# Antibody variants against UPF0102 protein TW312

The target is UPF0102 protein TW312 from Tropheryma whipplei.

Target sequence: MTHDVSKYALGRIAEDKACNYLSVNGYIVLDRNWYCRFGELDIIARKNGVIVAVEVKGGKRNADYPICNITVKKLSKLTFLLKAWLHENKLNEFCIDLRIDAVSVTFIPELQIRHFVGIL

Starting antibody Fv, numbered sequentially along each chain: VH: QVQLQQSGPRLVRPSQTLSLTCAISGDLISSGGFEWSWIRQSPSRGLEWLGRTRVGRRITNDYAVSVKSRITVNPDTSRNQFTLQLNSVTPEDTALYYCARSSILEPAFAIWGQGTLVTVSS VL: QSALTQPASVSGSPGQSITISCTGTSSEVGTGLIVSWYQQHPDKAPKVLLYENTKRASGVSSRFSGSKSGNTASLTISGLQAEDQADYHCSSIILSRYTVFGGGTKLTVL

Backbone model:
Amino acid sequence: MTHDVSKYALGRIAEDKACNYLSVNGYIVLDRNWYCRFGELDIIARKNGVIVAVEVKGGKRNADYPICNITVKKLSKLTFLLKAWLHENKLNEFCIDLRIDAVSVTFIPELQIRHFVGIL
Amino acid sequence: QVQLQQSGPRLVRPSQTLSLTCAISGDLISSGGFEWSWIRQSPSRGLEWLGRTRVGRRITNDYAVSVKSRITVNPDTSRNQFTLQLNSVTPEDTALYYCARSSILEPAFAIWGQGTLVTVSS
Amino acid sequence: QSALTQPASVSGSPGQSITISCTGTSSEVGTGLIVSWYQQHPDKAPKVLLYENTKRASGVSSRFSGSKSGNTASLTISGLQAEDQADYHCSSIILSRYTVFGGGTKLTVL
Repeated sequence: MTHDVSKYALGRIAEDKACNYLSVNGYIVLDRNWYCRFGELDIIARKNGVIVAVEVKGGKRNADYPICNITVKKLSKLTFLLKAWLHENKLNEFCIDLRIDAVSVTFIPELQIRHFVGIL
Repeated sequence: QVQLQQSGPRLVRPSQTLSLTCAISGDLISSGGFEWSWIRQSPSRGLEWLGRTRVGRRITNDYAVSVKSRITVNPDTSRNQFTLQLNSVTPEDTALYYCARSSILEPAFAIWGQGTLVTVSS
Repeated sequence: QSALTQPASVSGSPGQSITISCTGTSSEVGTGLIVSWYQQHPDKAPKVLLYENTKRASGVSSRFSGSKSGNTASLTISGLQAEDQADYHCSSIILSRYTVFGGGTKLTVL
């Protein structure tokens, strides 16, 4: 809360908050912190027949976090990784709707979670 | 056709470790897309999920809060099975124990083992 | 202490329809309740009937149907038959990690 936490610890806390937010809002979390040689995905979830990779952005202050740090190049990489996750789990990407979302989690002055649906 | 066959002792003394094995036939524990759980049932508490393992690029486990300090679920890919270890048992751990499989996409338990009644008593 | 509440028992006559409810009782369940339903006959393992509130498992009769309204999911059995007499369980995932079961409902066919 008022302690100076490491960037690593802040990221883990933010991800836990994001997962709880998604669950309460009707998402089924399918995987967390998935990685391969080409990169990693923070959260993979499903709602209404859509499989979503959710990028989590944690920050200390509410003013620090727009999704402006997610570039077109990053979106392409996240999409590629989501398709790789589908393949690893024996799922056909041509039969499944895919989406990339972002969730920002900030703590000061109060906990604020913002969910950005479909940041393509 | 995928089947789950359970084995293990039916009587365990208090303070000992309960160990059960669930053998898988008709599919591989390592094939991906599935999670493997232990669930128990007693008259007083009904069905109670204890924990799960997922075997992917790495092993991922989730355990129920009520048993988290005492439970281990171990996949064994070479023997195509997974085990339950529950430490420091008491008579309250007496139950019918099941293993079950669910899909990563659908958290429903579609395949169940035959069940093992375990009694914890002196 | 279950996050899911079911009635302890329900009954119906052959040919009628009955409904079994499953209600999320804690904030951990939220408005996104997603429920699976199981039938369990004496001395048998549970058998999945429905998943994702409404989807029937393979080989399950269309007499079994599901619905959800708010924090309550419902299993409806139409054209009740003697062999439907069993225990019925609901389950869901809370906090994206933990599977929970309702307390179970005993269905008696009169």

All structures and outcomes here are computed predictions, and none has been measured experimentally.

## The heavy-chain loops

Step 1 mutates R to S at position 57 in heavy-chain CDR-H2, and predicted binding is about the same. Arginine forms a salt bridge with target E88, hydrogen-bonds to the target Y35 backbone and rests against target C36. Serine trades these for packing and a backbone-to-backbone hydrogen bond with target E88, apparently an even exchange. The starting design remains the current lead.

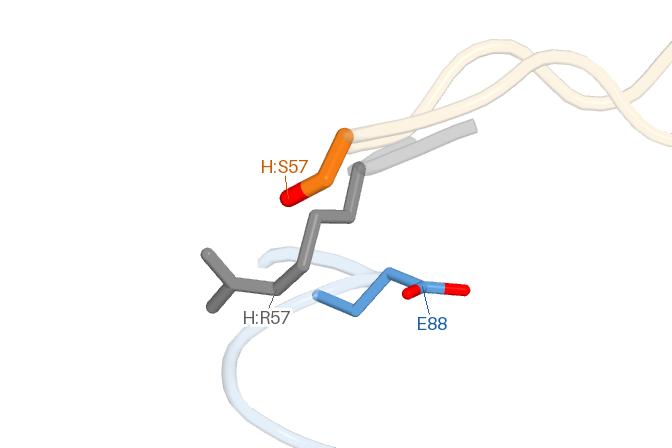
Heavy-chain R to S at position 57 beside target E88, with the old binder overlaid on the new pose, the old side chain gray, the new orange and the target blue. Only one of the repeated predictions is pictured each time, with dashes for its possible hydrogen bonds; the discussion ignores those that don't recur across predictions.

Step 2, L to M at position 105 in heavy-chain CDR-H3, is predicted to be tolerated without gain and is not kept. Leucine lies against target I51 and L91, while methionine contacts target R46, G49, I51 and I96. The backbone hydrogen bond to target R46 passes to heavy-chain I104. Either hydrophobic side chain seems to suit this patch.

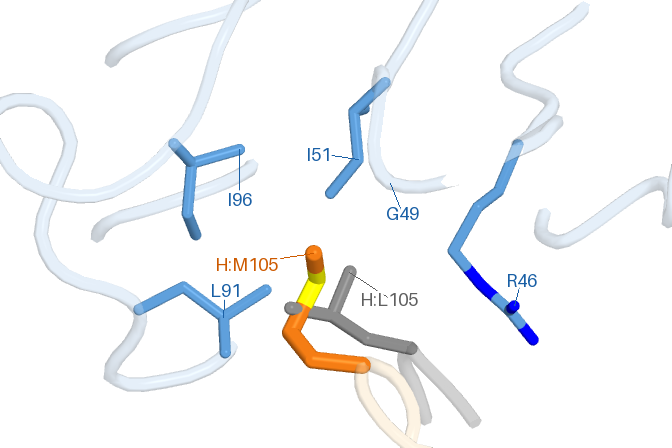
Heavy-chain L to M at position 105, overlaid, with target R46, G49, I51, L91 and I96.

## The light chain along the target helix

Step 3 changes S to H at position 96 in light-chain CDR-L3, leaving predicted binding level. Serine hydrogen-bonds to target S23 and touches target V29. Histidine keeps the backbone bond to target S23 but contacts target C19 and N20, hydrogen-bonding to the latter. One set of polar contacts replaces another, and serine stays.

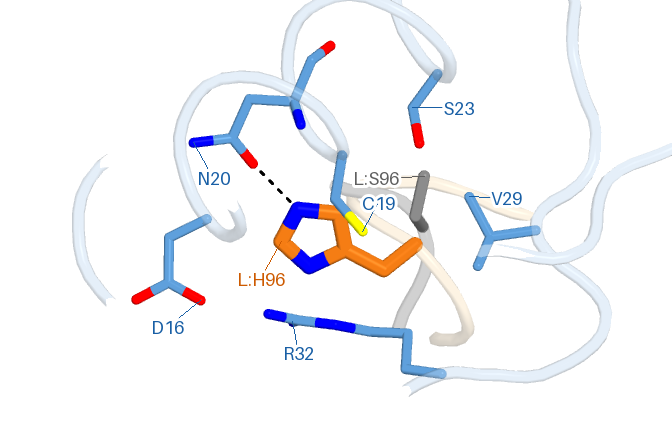
Light-chain S to H at position 96, near target C19, N20, S23 and V29.

In step 4, T to S at position 31 in light-chain CDR-L1 is predicted to be neutral. Both residues only graze target V24, so threonine's methyl group probably contributes little. The current lead stands.

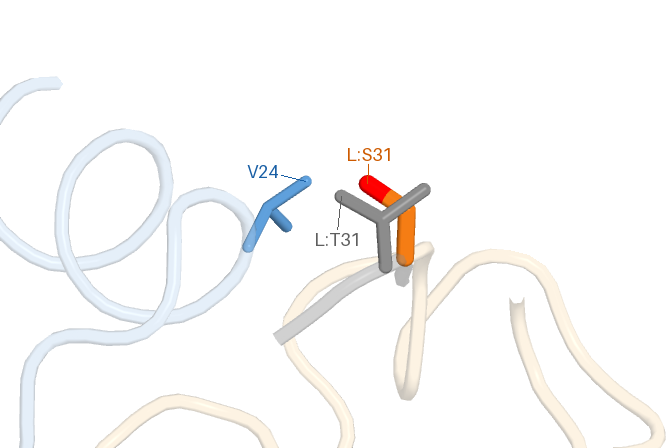
Light-chain T to S at position 31, beside target V24.

Step 5, light-chain L to D at position 95 in CDR-L3, is predicted to be tolerated but no better. Leucine brushes target N20 and S23, and aspartate only the former. A charge may cost little at such a lightly engaged position. Leucine is retained.

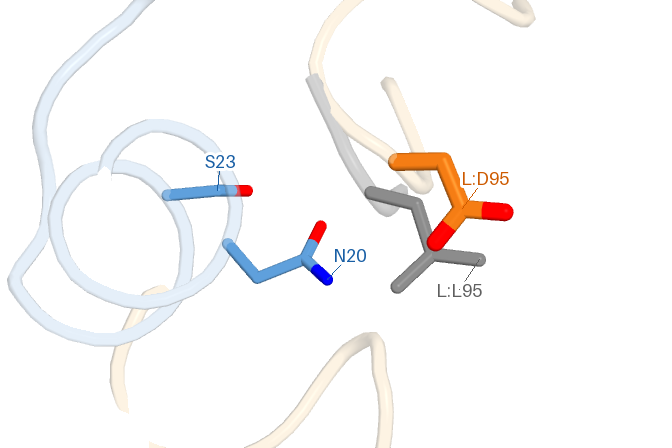
Light-chain L to D at position 95, with target N20 and S23.

## CDR-H2 and CDR-L3 at the target strands

Step 6 mutates heavy-chain R to Q at position 58 in CDR-H2, with no clear change in predicted binding. Both residues hydrogen-bond to the target N33 backbone and lean on target Y35, suggesting that these contacts need no positive charge. The mutation is set aside.

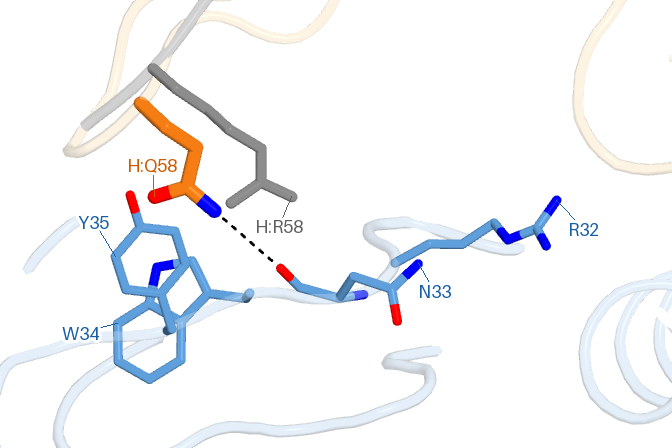
Heavy-chain R to Q at position 58, with target R32, N33, W34 and Y35.

Step 7, light-chain S to A at position 96, is predicted to be neutral and is not kept. Serine's bonds to target S23 and its contact with target V29 give way to packing against target R32. Heavy-chain R57 gains hydrogen bonds to target H87 and E88, which may compensate.

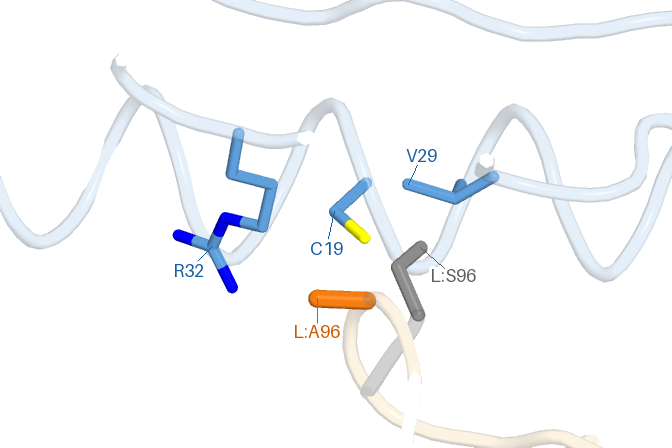
Light-chain S to A at position 96, overlaid, with target C19, V29 and R32.

Step 8 changes heavy-chain R to K at position 54 in CDR-H2, and the variant is predicted to bind more weakly. Lysine preserves the salt bridge with target D31 but loses the hydrogen bond to the target L30 backbone. Light-chain S96 also loses a bond to target S23. Arginine's broad guanidinium group plausibly serves two partners more easily than lysine's single amine, and arginine stays.

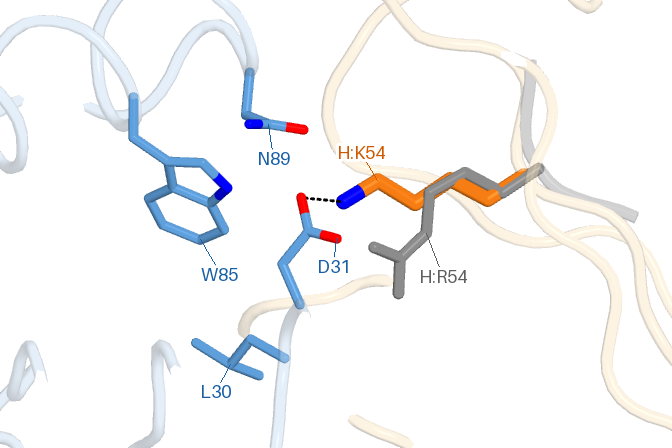
Heavy-chain R to K at position 54, with target L30, D31, W85 and N89.

Step 9 changes light-chain S to G at position 96, and the variant is predicted to bind more tightly. In place of serine's bonds to target S23 and packing against target V29, glycine makes a backbone-to-backbone hydrogen bond with target V29. Heavy-chain I104 also gains contact with target N89. Small and flexible, glycine may let the loop approach the strand more closely. This variant becomes the current lead.

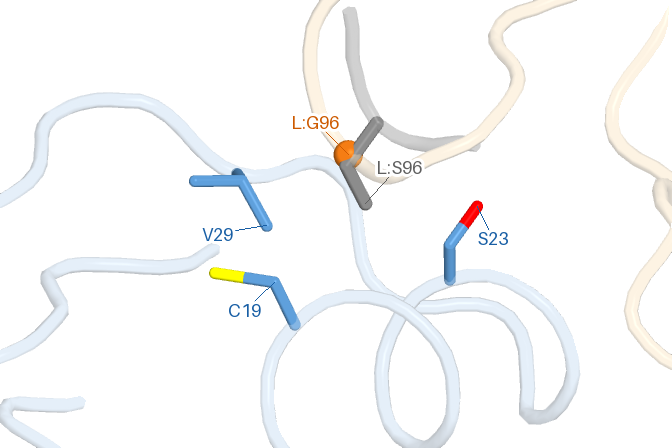
Light-chain S to G at position 96, with target C19, S23 and V29.

Step 10, light-chain G to M at position 96, is predicted to destabilize the complex and is dropped. The backbone bond to target V29 disappears, and methionine merely skims target R32. Heavy-chain R57 loses its salt bridge with target E88, and light-chain G32 its bond to target V24. Since histidine matches serine here, bulk alone seems a less likely explanation than the lost backbone fit.

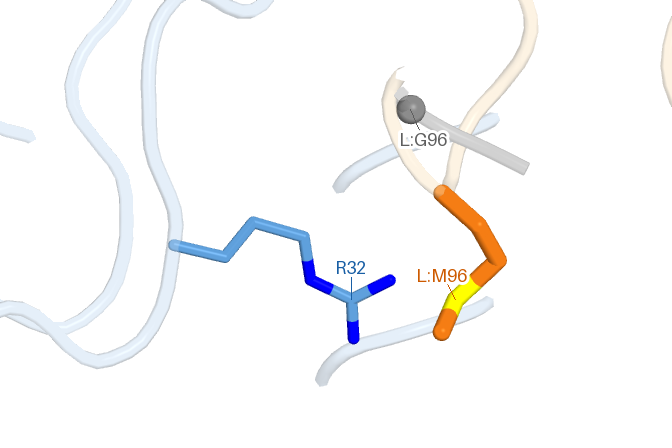
Light-chain G to M at position 96, overlaid, beside target R32.

## CDR-L1 and its neighbouring loop

Step 11 combines two light-chain mutations, I to V at position 34 and G to S at position 96, and predicted binding is about unchanged. Valine still meets target I28 but no longer target G26. Serine replaces the backbone bond to target V29 with packing there and hydrogen bonds to target S23 and the target C19 backbone. The contacts do not explain why giving up glycine costs so little in this pairing. Neither mutation is kept.

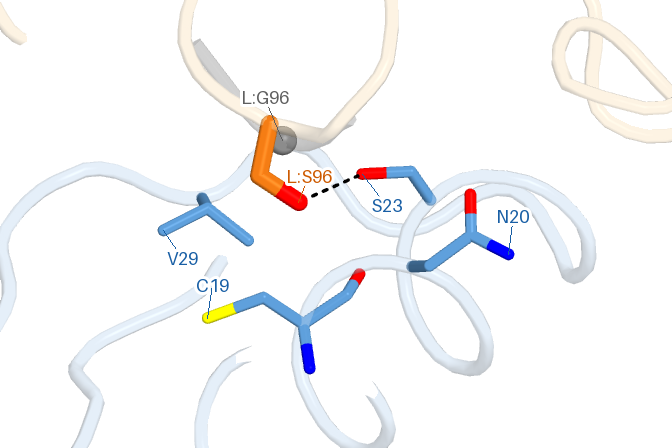
Light-chain G to S at position 96, with target C19, N20, S23 and V29.

Step 12, light-chain G to S at position 30, is predicted to be tolerated without benefit. Glycine sits at the fringe of target V24, and serine finds no consistent partner. The pose shifts, with heavy-chain R57 exchanging its salt bridge to target E88 for a backbone hydrogen bond. The current lead is unchanged.

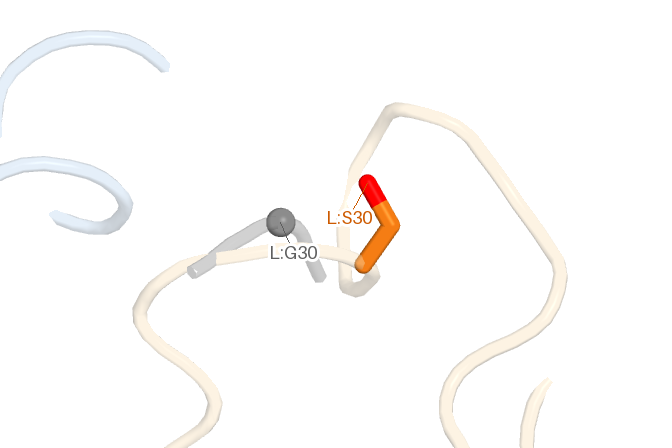
Light-chain G to S at position 30, overlaid, with no target residue near enough to draw.

## The heavy-chain loops and the light-chain rim

Step 13 revisits heavy-chain R to S at position 57, and predicted binding is stronger. Arginine's salt bridge and packing with target E88 give way to hydrogen bonds from serine's backbone and hydroxyl. Heavy-chain R58 also gains a bond to the target N33 backbone. The same mutation is neutral in step 1, so its value appears to depend on light-chain G96, the only sequence difference between the two backgrounds. It joins the current lead.

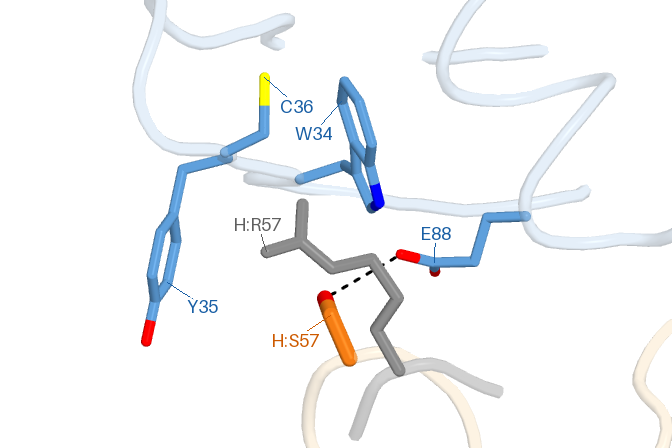
Heavy-chain R to S at position 57, with target W34, Y35, C36 and E88.

Step 14 pairs heavy-chain P to R at position 107 in CDR-H3 with light-chain E to D at position 28 in CDR-L1, and the pair is predicted to be advantageous. Proline rests on target I28, whereas arginine lies along target L30 and hydrogen-bonds to the backbone of target V29 and L30. Light-chain position 28 hardly reaches the target with either acid. Elsewhere, light-chain L95 gains contacts with target D16 and R32, while heavy-chain R54 loses its bond to target L30.

Arginine can donate hydrogen bonds to a strand's carbonyls, which proline cannot. That is a plausible source of the gain, but neither mutation is tested alone, so the credit belongs to the pair. Both are carried forward.

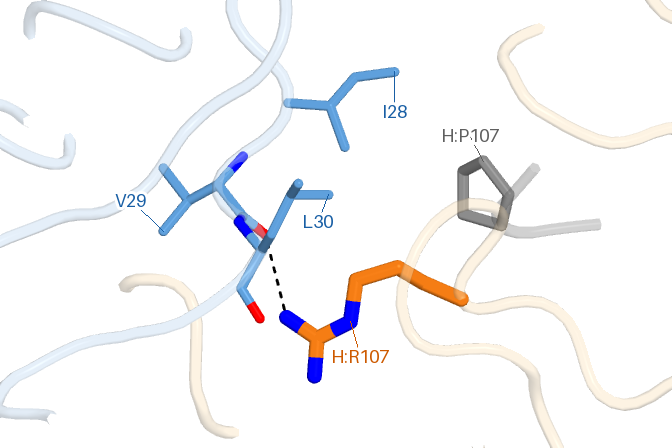
Heavy-chain P to R at position 107, with target I28, V29 and L30.

Step 15 makes two light-chain mutations, D to E at position 28 and I to V at position 34, and predicted binding stays level. Aspartate's glancing contact with target N20 is gone, and valine meets target I28 as isoleucine does. Heavy-chain contacts rearrange, with both gains and losses. The result suggests that the acid's length matters little, although the second mutation could mask an effect. Neither is adopted.

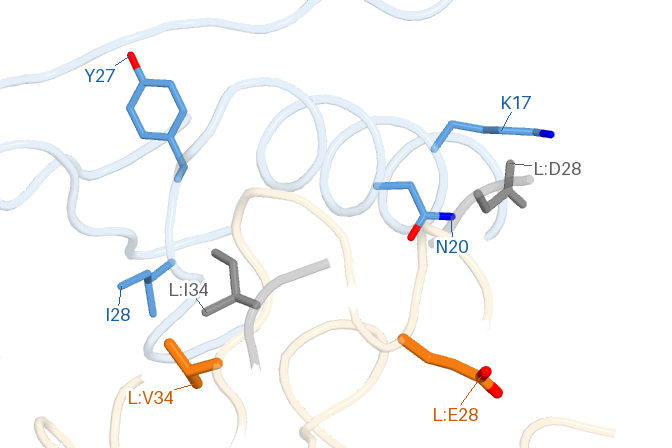
Light-chain I to V at position 34 and D to E at position 28, with target K17, N20, Y27 and I28.

Step 16 joins heavy-chain G to R at position 56 with light-chain T to L at position 31, and is predicted to be neutral. Where glycine only grazes target E88, arginine forms salt bridges with target D31 and E88 and a hydrogen bond with target N89. Leucine sits more fully against target V24 than threonine does. However, heavy-chain S57 loses its backbone bond to target E88, and heavy-chain R107 its bond to target L30. These losses, and the cost of removing water from charged groups, may cancel the gains. The current lead holds.

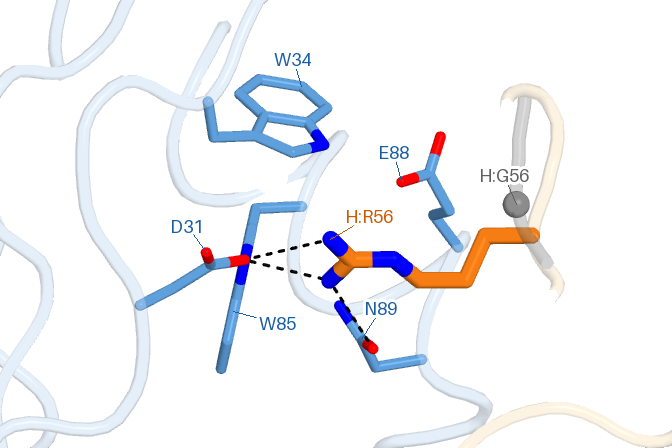
Heavy-chain G to R at position 56, with target D31, W34, W85, E88 and N89.

## The whole interface

The best design is the step 14 variant, predicted to bind far more tightly than the start. It carries heavy-chain S57 and R107 with light-chain D28 and G96, and its interface is modelled with confidence.

Its sequence: VH: QVQLQQSGPRLVRPSQTLSLTCAISGDLISSGGFEWSWIRQSPSRGLEWLGRTRVGSRITNDYAVSVKSRITVNPDTSRNQFTLQLNSVTPEDTALYYCARSSILERAFAIWGQGTLVTVSS VL: QSALTQPASVSGSPGQSITISCTGTSSDVGTGLIVSWYQQHPDKAPKVLLYENTKRASGVSSRFSGSKSGNTASLTISGLQAEDQADYHCSSIILGRYTVFGGGTKLTVL

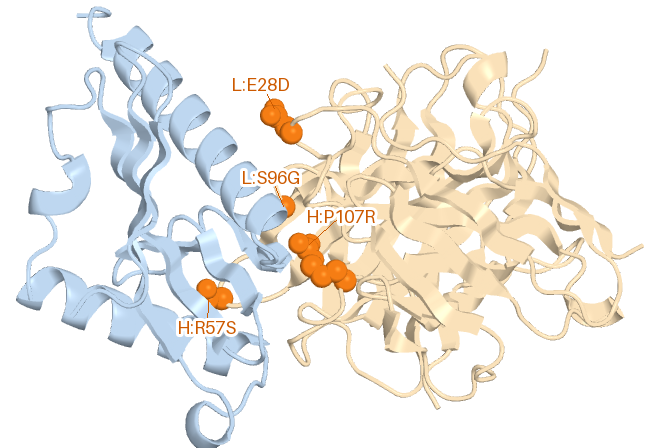
The whole complex, with the target pale blue, the binder pale orange and side chains that differ from the start as orange spheres.

The predictions favor a binder that hydrogen-bonds to the strand backbone at target V29 and L30. Arginine at heavy-chain position 107 does this, though its benefit is seen only alongside light-chain D28. They also favor glycine at light-chain position 96 and, with it in place, serine at heavy-chain position 57 facing target E88.

Around these, heavy-chain R54 pairs with target D31 and light-chain E52 with target R46. Hydrophobic side chains supply packing: heavy-chain I104 against target W85 and N89, heavy-chain L105 against target L91, and light-chain I34 against target I28. A long polar residue at heavy-chain position 58, either arginine or glutamine, covers target Y35.

The predictions argue against lysine at heavy-chain position 54 and methionine in place of light-chain G96. They show little to gain from the mutations tried at light-chain positions 30, 31 and 95, or from extra salt bridges that come at the expense of existing hydrogen bonds.